Scientist: The target is cytochrome c from Gammaproteobacteria: MPAGRPFSMESLMRGARLYQEQCAQCHGPDAQGHPDWQNPQVTAAPPLNGTGNEWKRTKAELLNAILNGVTRDGVPVMPAWKGRLTQQEAEDVIAWFQALWPVDVYEKWHKANADAPTAPRS

The starting nanobody, numbered sequentially along the chain, is: QVQLVESGGGLVQAGGSLKVSCAASGRPILLYTMAWFRQAPGKEREFVSGIGLFGKTKYADSVKGRFTISRDNTKNTVSLQMDSLKPEDTAVYYCAALEKPMTISPDEEEYDYWGQGTQVTVSS

A model of the two together, with the target as the first chain:
């Protein structure tokens, strides 16, 4: 097994449950995204399974999106989970959907995330 | 990535029971929907049963009430308990994995990883 995926069984199981409870309604039960996610006329949740563009975000950016939400042109497009999920729980959700990424996608992300100048610790 | 190895096949008389197991290695099965397919001589491979991450199951009509699929994420195994076996259950049984842990598909073409199969023979 390639090293570099620090996912414990416990973290993956917690993340999987939290993902279904909090994320799947918009991002799909298999993290495949809403069918219209590439339509610029529609606000729709992108894939988180490594097939969209979210693998290009650092861990800090992913965590911020979950905890603080996403706003585009003053319009909330993803709600904030601060106060509903702890940072550890948000990290467990991230671990869950990252485990679905193809190995080469995860490895590219891991290298870029470790080299990111704004990521103090990962 | 995940490797699948079936075991537990054999010869059993009609009306009997048999349990086949699938051992997974390389990746945790909690990342997959796991399924059993079977292929009798001269026939196309057909869906038998599937199980999602949190235990949702699906069965082919021909095996409902007789077969029970289960998964053990800690042991990284999937099992198929086959009761009330009939000669028409004779087939090679294959374990398969689909990287959509919440979606159970009966379509063999959606499954990315397959074992080599285990023979089940039900005699009259």
């Amino acid at each position: 097994m390639p090293a570099g995926r620090p996912f414990s069984m416990e973290s993956l199981m917690r993340g999987a449950r939290l993902y279904q409870e909090q994320c799947a309604q918009c991002h799909g039960p298999d993290a495949q995204g809403h069918p219209d996610w590439q339509n610029p006329q529609v606000t729709a949740a992108p894939p988180l399974n490594g097939t969209g563009n979210e693998w290009k975000r650092t861990k800090a950016e992913l965590l911020n999106a979950i905890l603080n939400g996403v706003t585009r042109d003053g319009v909330p497009v993803m709600p904030a989970w601060k106060g509903r999920l702890t940072q550890q729980e948000a990290e467990d959700v991230i671990a869950w959907f990252q485990a679905l990424w193809p190995v080469d996608v995860y490895e590219k992300w891991h290298k870029a995330n470790a080299d990111a100048p704004t990521a103090p610790r990962s | 990535q995940v490797q699948l190895v079936e075991s537990g096949g054999g010869l059993v008389q009609a009306g009997g029971s048999l349990k086949v197991s699938c051992a997974a290695s390389g990746r945790p099965i909690l990342l997959y929907t796991m399924a059993w397919f079977r292929q009798a001589p001269g026939k196309e491979r057909e869906f038998v049963s599937g199980i999602g991450l949190f235990g949702k199951t699906k069965y082919a009509d021909s095996v409902k009430g007789r077969f029970t699929i289960s998964r053990d994420n800690t042991k990284n195994t999937v099992s198929l308990q086959m009761d009330s076996l009939k000669p028409e259950d004779t087939a090679v049984y294959y374990c398969a994995a689909l990287e959509k842990p919440m979606t159970i598909s009966p379509d063999e073409e959606e499954y990315d990883y397959w074992g080599q199969g285990t023979q089940v023979t039900v005699s009259s």

None of these binders has been made or tested; the structures and binding effects are all predictions.

Scientist: Would the swap L30I in the binder's CDR1 be worth keeping?

Colleague: No, predicted binding declines sharply. L30 nestles against the target's helical residues M9, L12, M13 and W96, whereas the I30 design has no reliable docked position. Isoleucine is just as hydrophobic but branches closer to the backbone, which may be awkward in this particular sequence. The starting design remains our reference, the best so far.

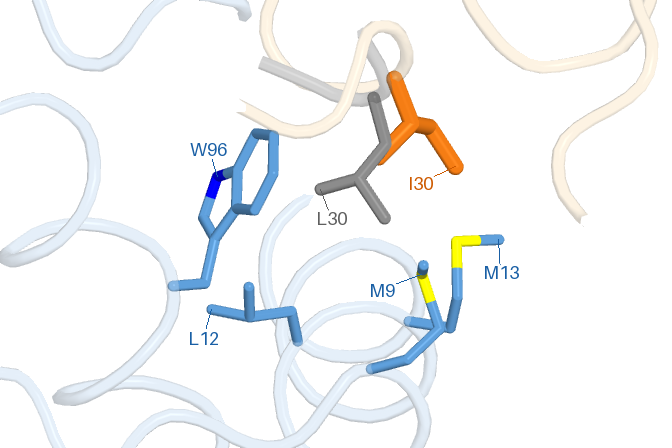
L30I overlaid on the earlier pose near M9, L12, M13 and W96, with the old side chain gray, the new one orange and target residues blue. The close-ups each come from a single predicted structure, whose polar contacts are dashed; only those that persist from model to model count as bonds in the text.

Scientist: How would you tag P101Y in CDR3: better, worse or a tie?

Colleague: Worse, by a wide predicted margin. The binder's P101 rests against the target's W96 and L100, and with tyrosine the complex becomes uncertain. Proline is compact and restrains the backbone, so a large aromatic replacement could both crowd the site and relax the loop.

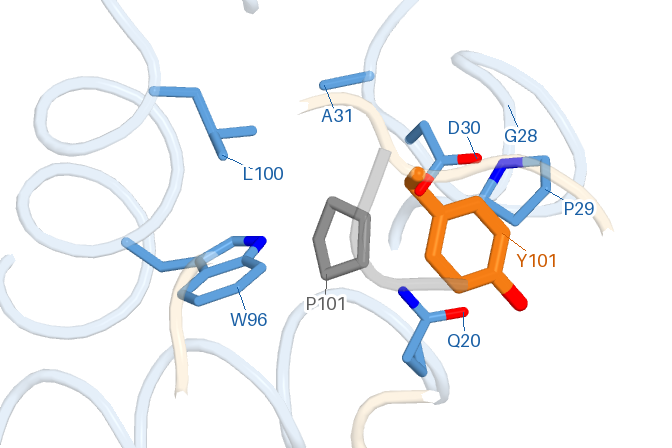
P101Y overlaid on the earlier pose, with target residues including P29, D30, W96 and L100.

Scientist: Would T103I, also in CDR3, tighten or loosen the grip?

Colleague: It is predicted to loosen it greatly. The binder's T103 hydrogen-bonds to D30 in a target loop, and the I103 design finds no convincing placement. Isoleucine keeps the branching but lacks the hydroxyl, which suggests that the acidic D30 needs a polar partner here.

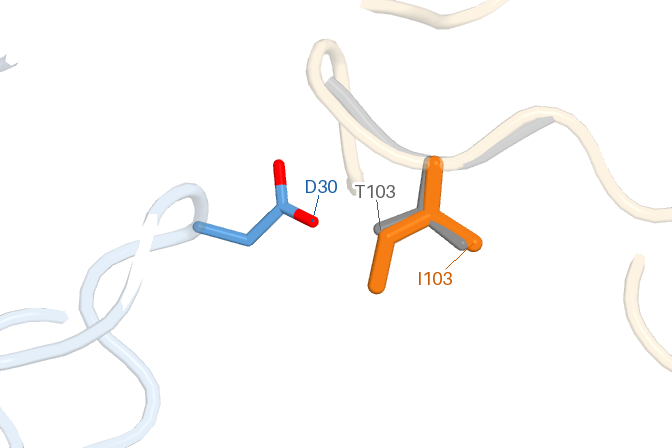
T103I overlaid on the earlier pose beside the target's D30.

Scientist: Does the L53I design, changed in CDR2, hold on more tightly?

Colleague: Seemingly not; its modelled grip is far looser. L53 lies against the target's M13 and W96, but with isoleucine no dependable binding mode emerges. Both side chains are oily and equal in size, so shape may be the issue.

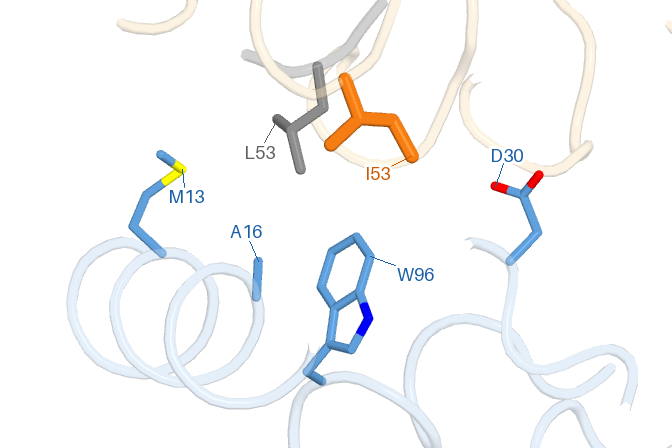
L53I overlaid on the earlier pose near the target's M13, A16, D30 and W96.

Scientist: Should D112R in CDR3 be avoided?

Colleague: No, it boosts predicted binding. Neither aspartate nor arginine at this binder position makes lasting contact with the target, so the contacts don't explain the gain. Reversing the charge might affect the loop's conformation or longer-range electrostatics. The D112R design becomes the reference.

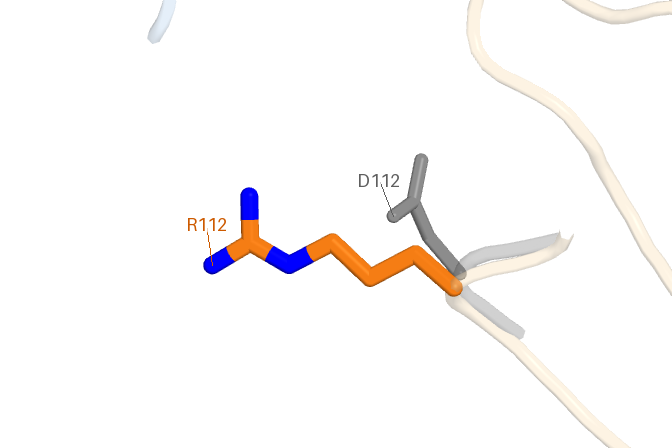
D112R, with no target residue close enough to be drawn.

Scientist: With L30K added, is the design a poorer binder than that reference?

Colleague: Yes, a much poorer one by prediction. In the reference, the binder's L30 touches the target's M9, L12 and W96; with lysine, the docking is unresolved. Burying a charged amine among those nonpolar side chains is probably costly.

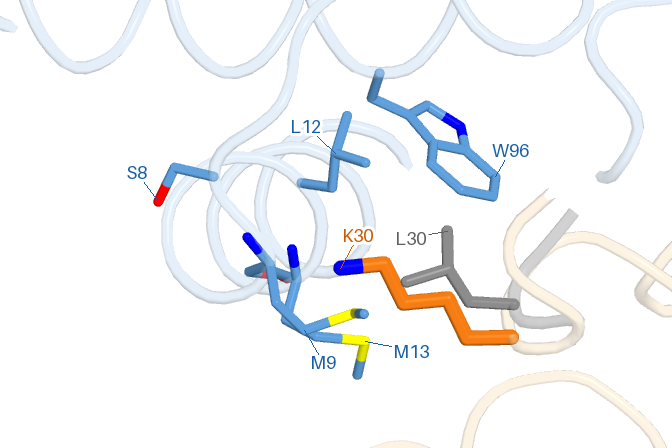
L30K overlaid on the earlier pose near the target's S8, M9, L12, M13 and W96.

Scientist: Would L53V be worth adopting?

Colleague: No, computed binding falls steeply. The binder's L53 reaches the target's M13 and W96, while V53 keeps no consistent contact. Valine is shorter and, like isoleucine, branches at its first side-chain carbon. Together the two swaps suggest that this spot needs leucine's reach, with the bulk farther from the backbone.

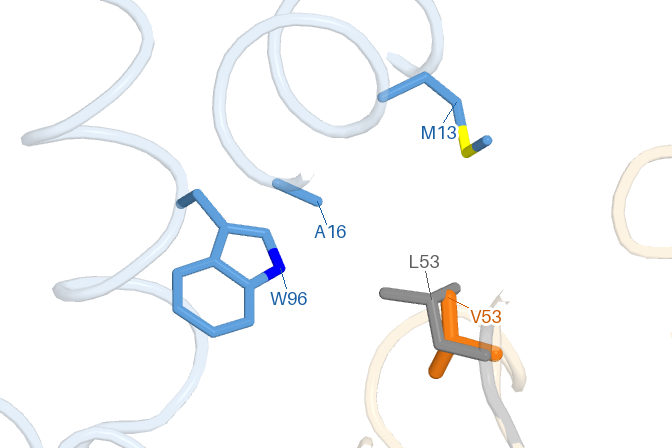
L53V with the target's M13, A16 and W96.

Scientist: Is F54Y, next door in CDR2, better, worse or a tie?

Colleague: Much worse, the prediction says. The binder's F54 lies along a target helix, against M13, A16 and R17. Y54 loses that steady contact, and although the binder's L31 picks up the target's L100, this doesn't compensate. Tyrosine adds only a hydroxyl, so the longer, polar tip may be hard to accommodate.

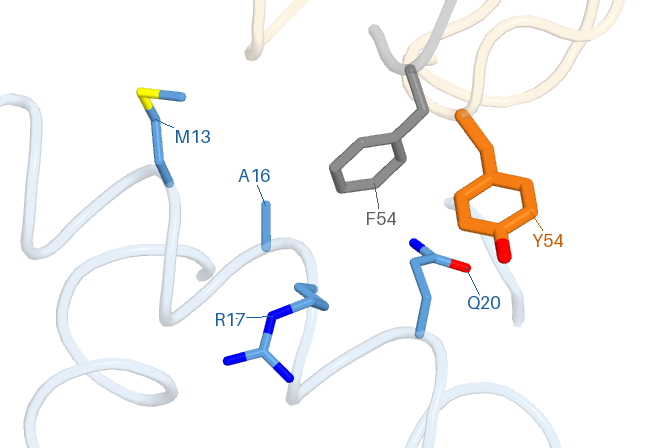
F54Y with the target's M13, A16, R17 and Q20.

Scientist: Does E99Q in CDR3 tighten the grip or loosen it?

Colleague: It tightens it in the model. The binder's E99 has no persistent partner on the target, whereas Q99 leans against the target's L100 and hydrogen-bonds to its backbone. A likely reason is that the neutral amide can donate a hydrogen bond, which a charged carboxylate cannot, and sits more comfortably beside leucine. The reference now carries D112R and E99Q.

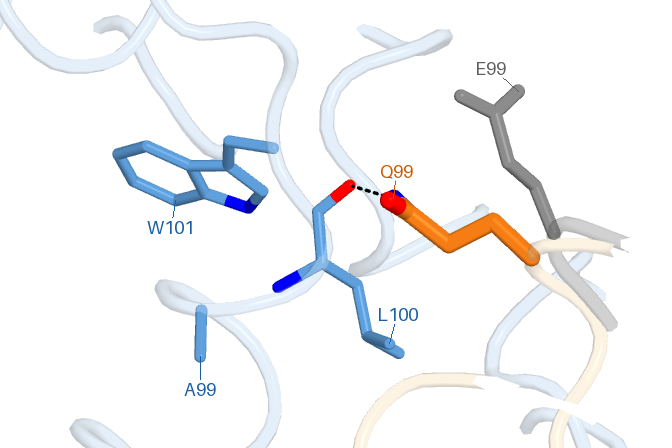
E99Q with the target's A99, L100 and W101.

Scientist: Does a design with both L53F in CDR2 and M102I in CDR3 hold on more tightly?

Colleague: Seemingly not; the predicted grip loosens. F53 keeps the target's M13 and W96 and adds A16. I102 retains methionine's contacts with the target's Q20 and P29 and its backbone hydrogen bond to D30, while also pressing on D30 and W96. The binder's F54 gains the target's Q20, and its T103 gains a backbone hydrogen bond to D30.

However, the binder's L30 and L31 both lose W96, and its Q99 stops nestling against L100. The new side chains may improve their own packing at their neighbours' expense, but neither swap can be blamed individually.

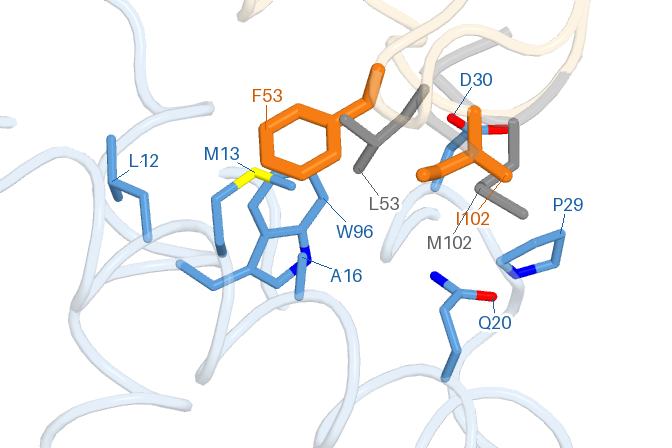
L53F and M102I with target residues including M13, A16, Q20, P29, D30 and W96.

Scientist: Should we steer clear of F54T?

Colleague: Not necessarily; it's about neutral for predicted binding. In the reference, F54 touches the target's A16 and R17, while the smaller T54 touches Q20 instead. The binder's P28 gains the target's M9, its L31 gains L100, and its L30 forms a backbone hydrogen bond to W96. Meanwhile, L30 and L31 lose their packing on W96, and Q99 loses its packing on L100. These shifts appear to balance, so the ring seems dispensable. The reference keeps F54.

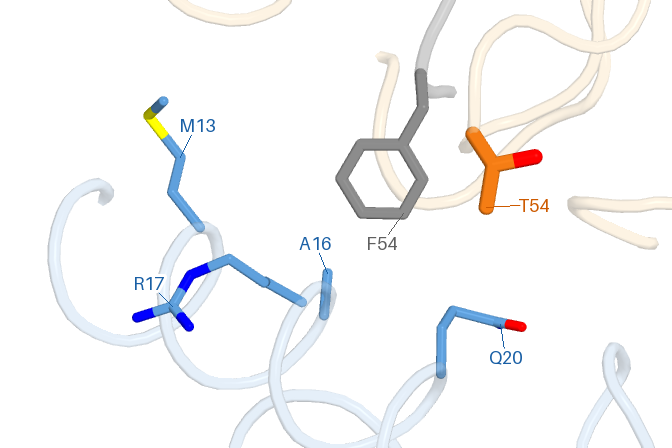
F54T with the target's M13, A16, R17 and Q20.

Scientist: Do L30E and L53M together make a poorer binder than the reference?

Colleague: Yes, one expected to be far poorer. The binder's L30 covers the target's M9, L12, M13 and W96, and its L53 shares M13 and W96. After both swaps, the complex can't be placed with confidence. A charge on this hydrophobic patch is a plausible cause, as with lysine, but methionine's part can't be separated out.

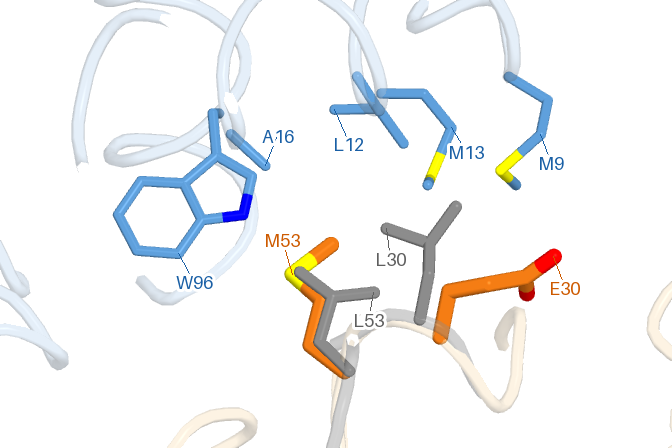
L30E and L53M with the target's M9, L12, M13, A16 and W96.

Scientist: Is R27L in CDR1 worth keeping?

Colleague: No, modelled binding declines. The binder's R27 hydrogen-bonds to the backbone of the target's A99; leucine's side chain can't, and it finds no stable contact instead. The binder's F54 gains the target's Q20, but its L30 loses W96. Arginine may help hold CDR1 in position over the hydrophobic patch.

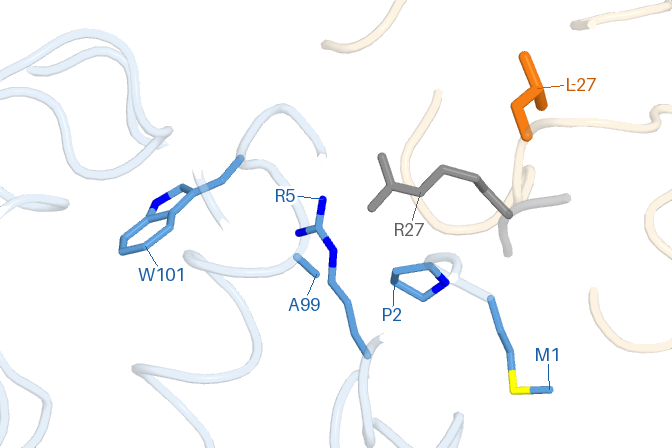
R27L with the target's M1, P2, R5, A99 and W101.

Scientist: How would you tag L30I combined with G52R in CDR2?

Colleague: Better, in the prediction. I30 meets the same target residues as leucine: M9, L12, M13 and W96. Binder position 52 makes no sustained contact as either glycine or arginine, so the contacts leave the gain unexplained. L30I alone fared badly in the starting design, but D112R and E99Q are now present too, so we can't credit G52R specifically. Isoleucine's fit apparently depends on the surrounding sequence. Both swaps join the reference.

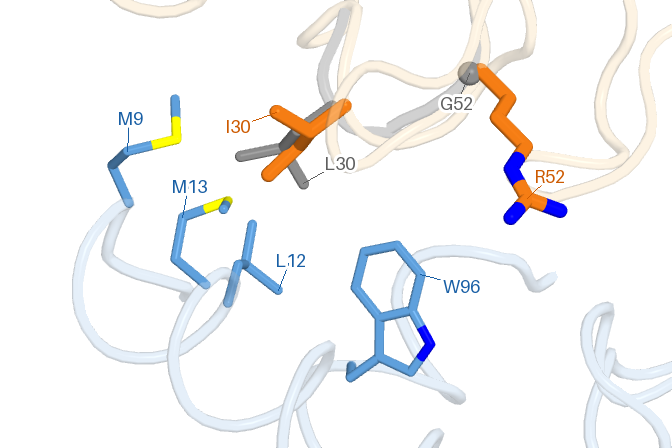
L30I and G52R with the target's M9, L12, M13 and W96.

Scientist: Would K100N in CDR3 tighten or loosen the hold?

Colleague: Loosen it, as computed. The binder's K100 and its replacement both touch the target's D30, so that contact alone doesn't account for the drop. Lysine's positive charge near the aspartate, or its longer chain, may offer something asparagine lacks.

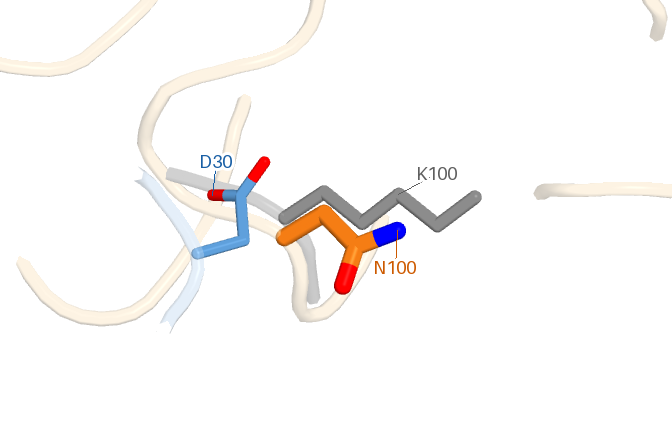
K100N beside the target's D30.

Scientist: Does the F54R design grip the target more tightly?

Colleague: Seemingly not; its predicted grip is much weaker. R54 gives up phenylalanine's contacts with the target's A16 and R17 and touches Q20. The binder's P28 gains M9 and L12, but its I30 loses M9, and its L31 and L53 lose W96. Threonine also shifts to Q20 without an overall penalty, so arginine's length, or repulsion from the target's R17, is a likelier explanation than the missing ring.

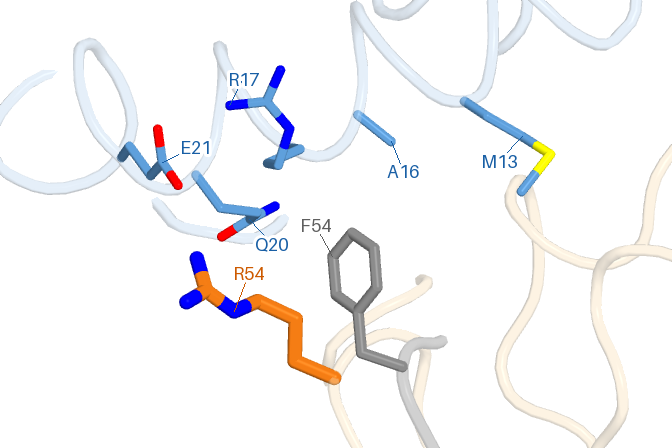
F54R with the target's M13, A16, R17, Q20 and E21.

Scientist: Which design comes out best overall?

Colleague: The one carrying L30I, G52R, E99Q and D112R. It has a confidently modelled interface and is predicted to bind far better than the start.

Its sequence is: QVQLVESGGGLVQAGGSLKVSCAASGRPIILYTMAWFRQAPGKEREFVSGIRLFGKTKYADSVKGRFTISRDNTKNTVSLQMDSLKPEDTAVYYCAALQKPMTISPDEEEYRYWGQGTQVTVSS

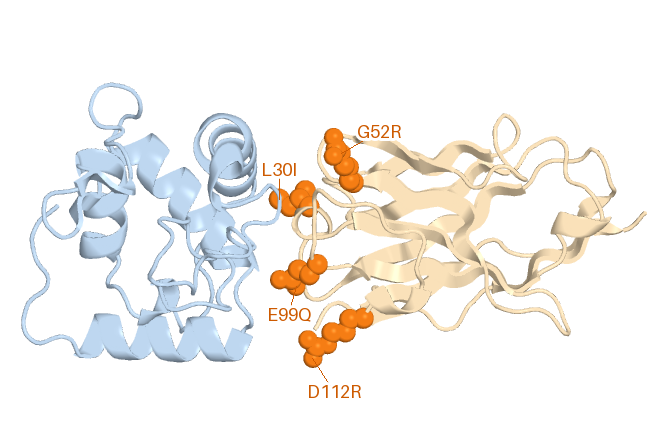
The whole final complex, with the target pale blue, the binder pale orange and side chains that differ from the start as orange spheres.

Scientist: So what does this target want from a binder?

Colleague: The predictions favor nonpolar side chains over the target's helical patch of M9, L12, M13, W96, A99 and L100. The binder supplies leucine or, in the right background, isoleucine at 30, leucines at 31 and 53, and a compact proline at 101. At 54, phenylalanine and threonine do about equally well.

Around that patch, they favor polar partners: the binder's R27 and Q99 hydrogen-bond to the target's backbone at A99 and L100. The target's D30 is met by the binder's K100, T103 and the backbone of M102, whose side chain rests on the target's Q20 and P29. Arginine at binder position 112 is favored without steady contact, while arginine at 52 is supported only in combination.

They disfavor charge at binder position 30, isoleucine or valine at 53, long side chains with polar tips at 54, a bulky tyrosine at 101, asparagine at 100, and purely hydrophobic replacements for the hydrogen-bonding side chains at 27 and 103.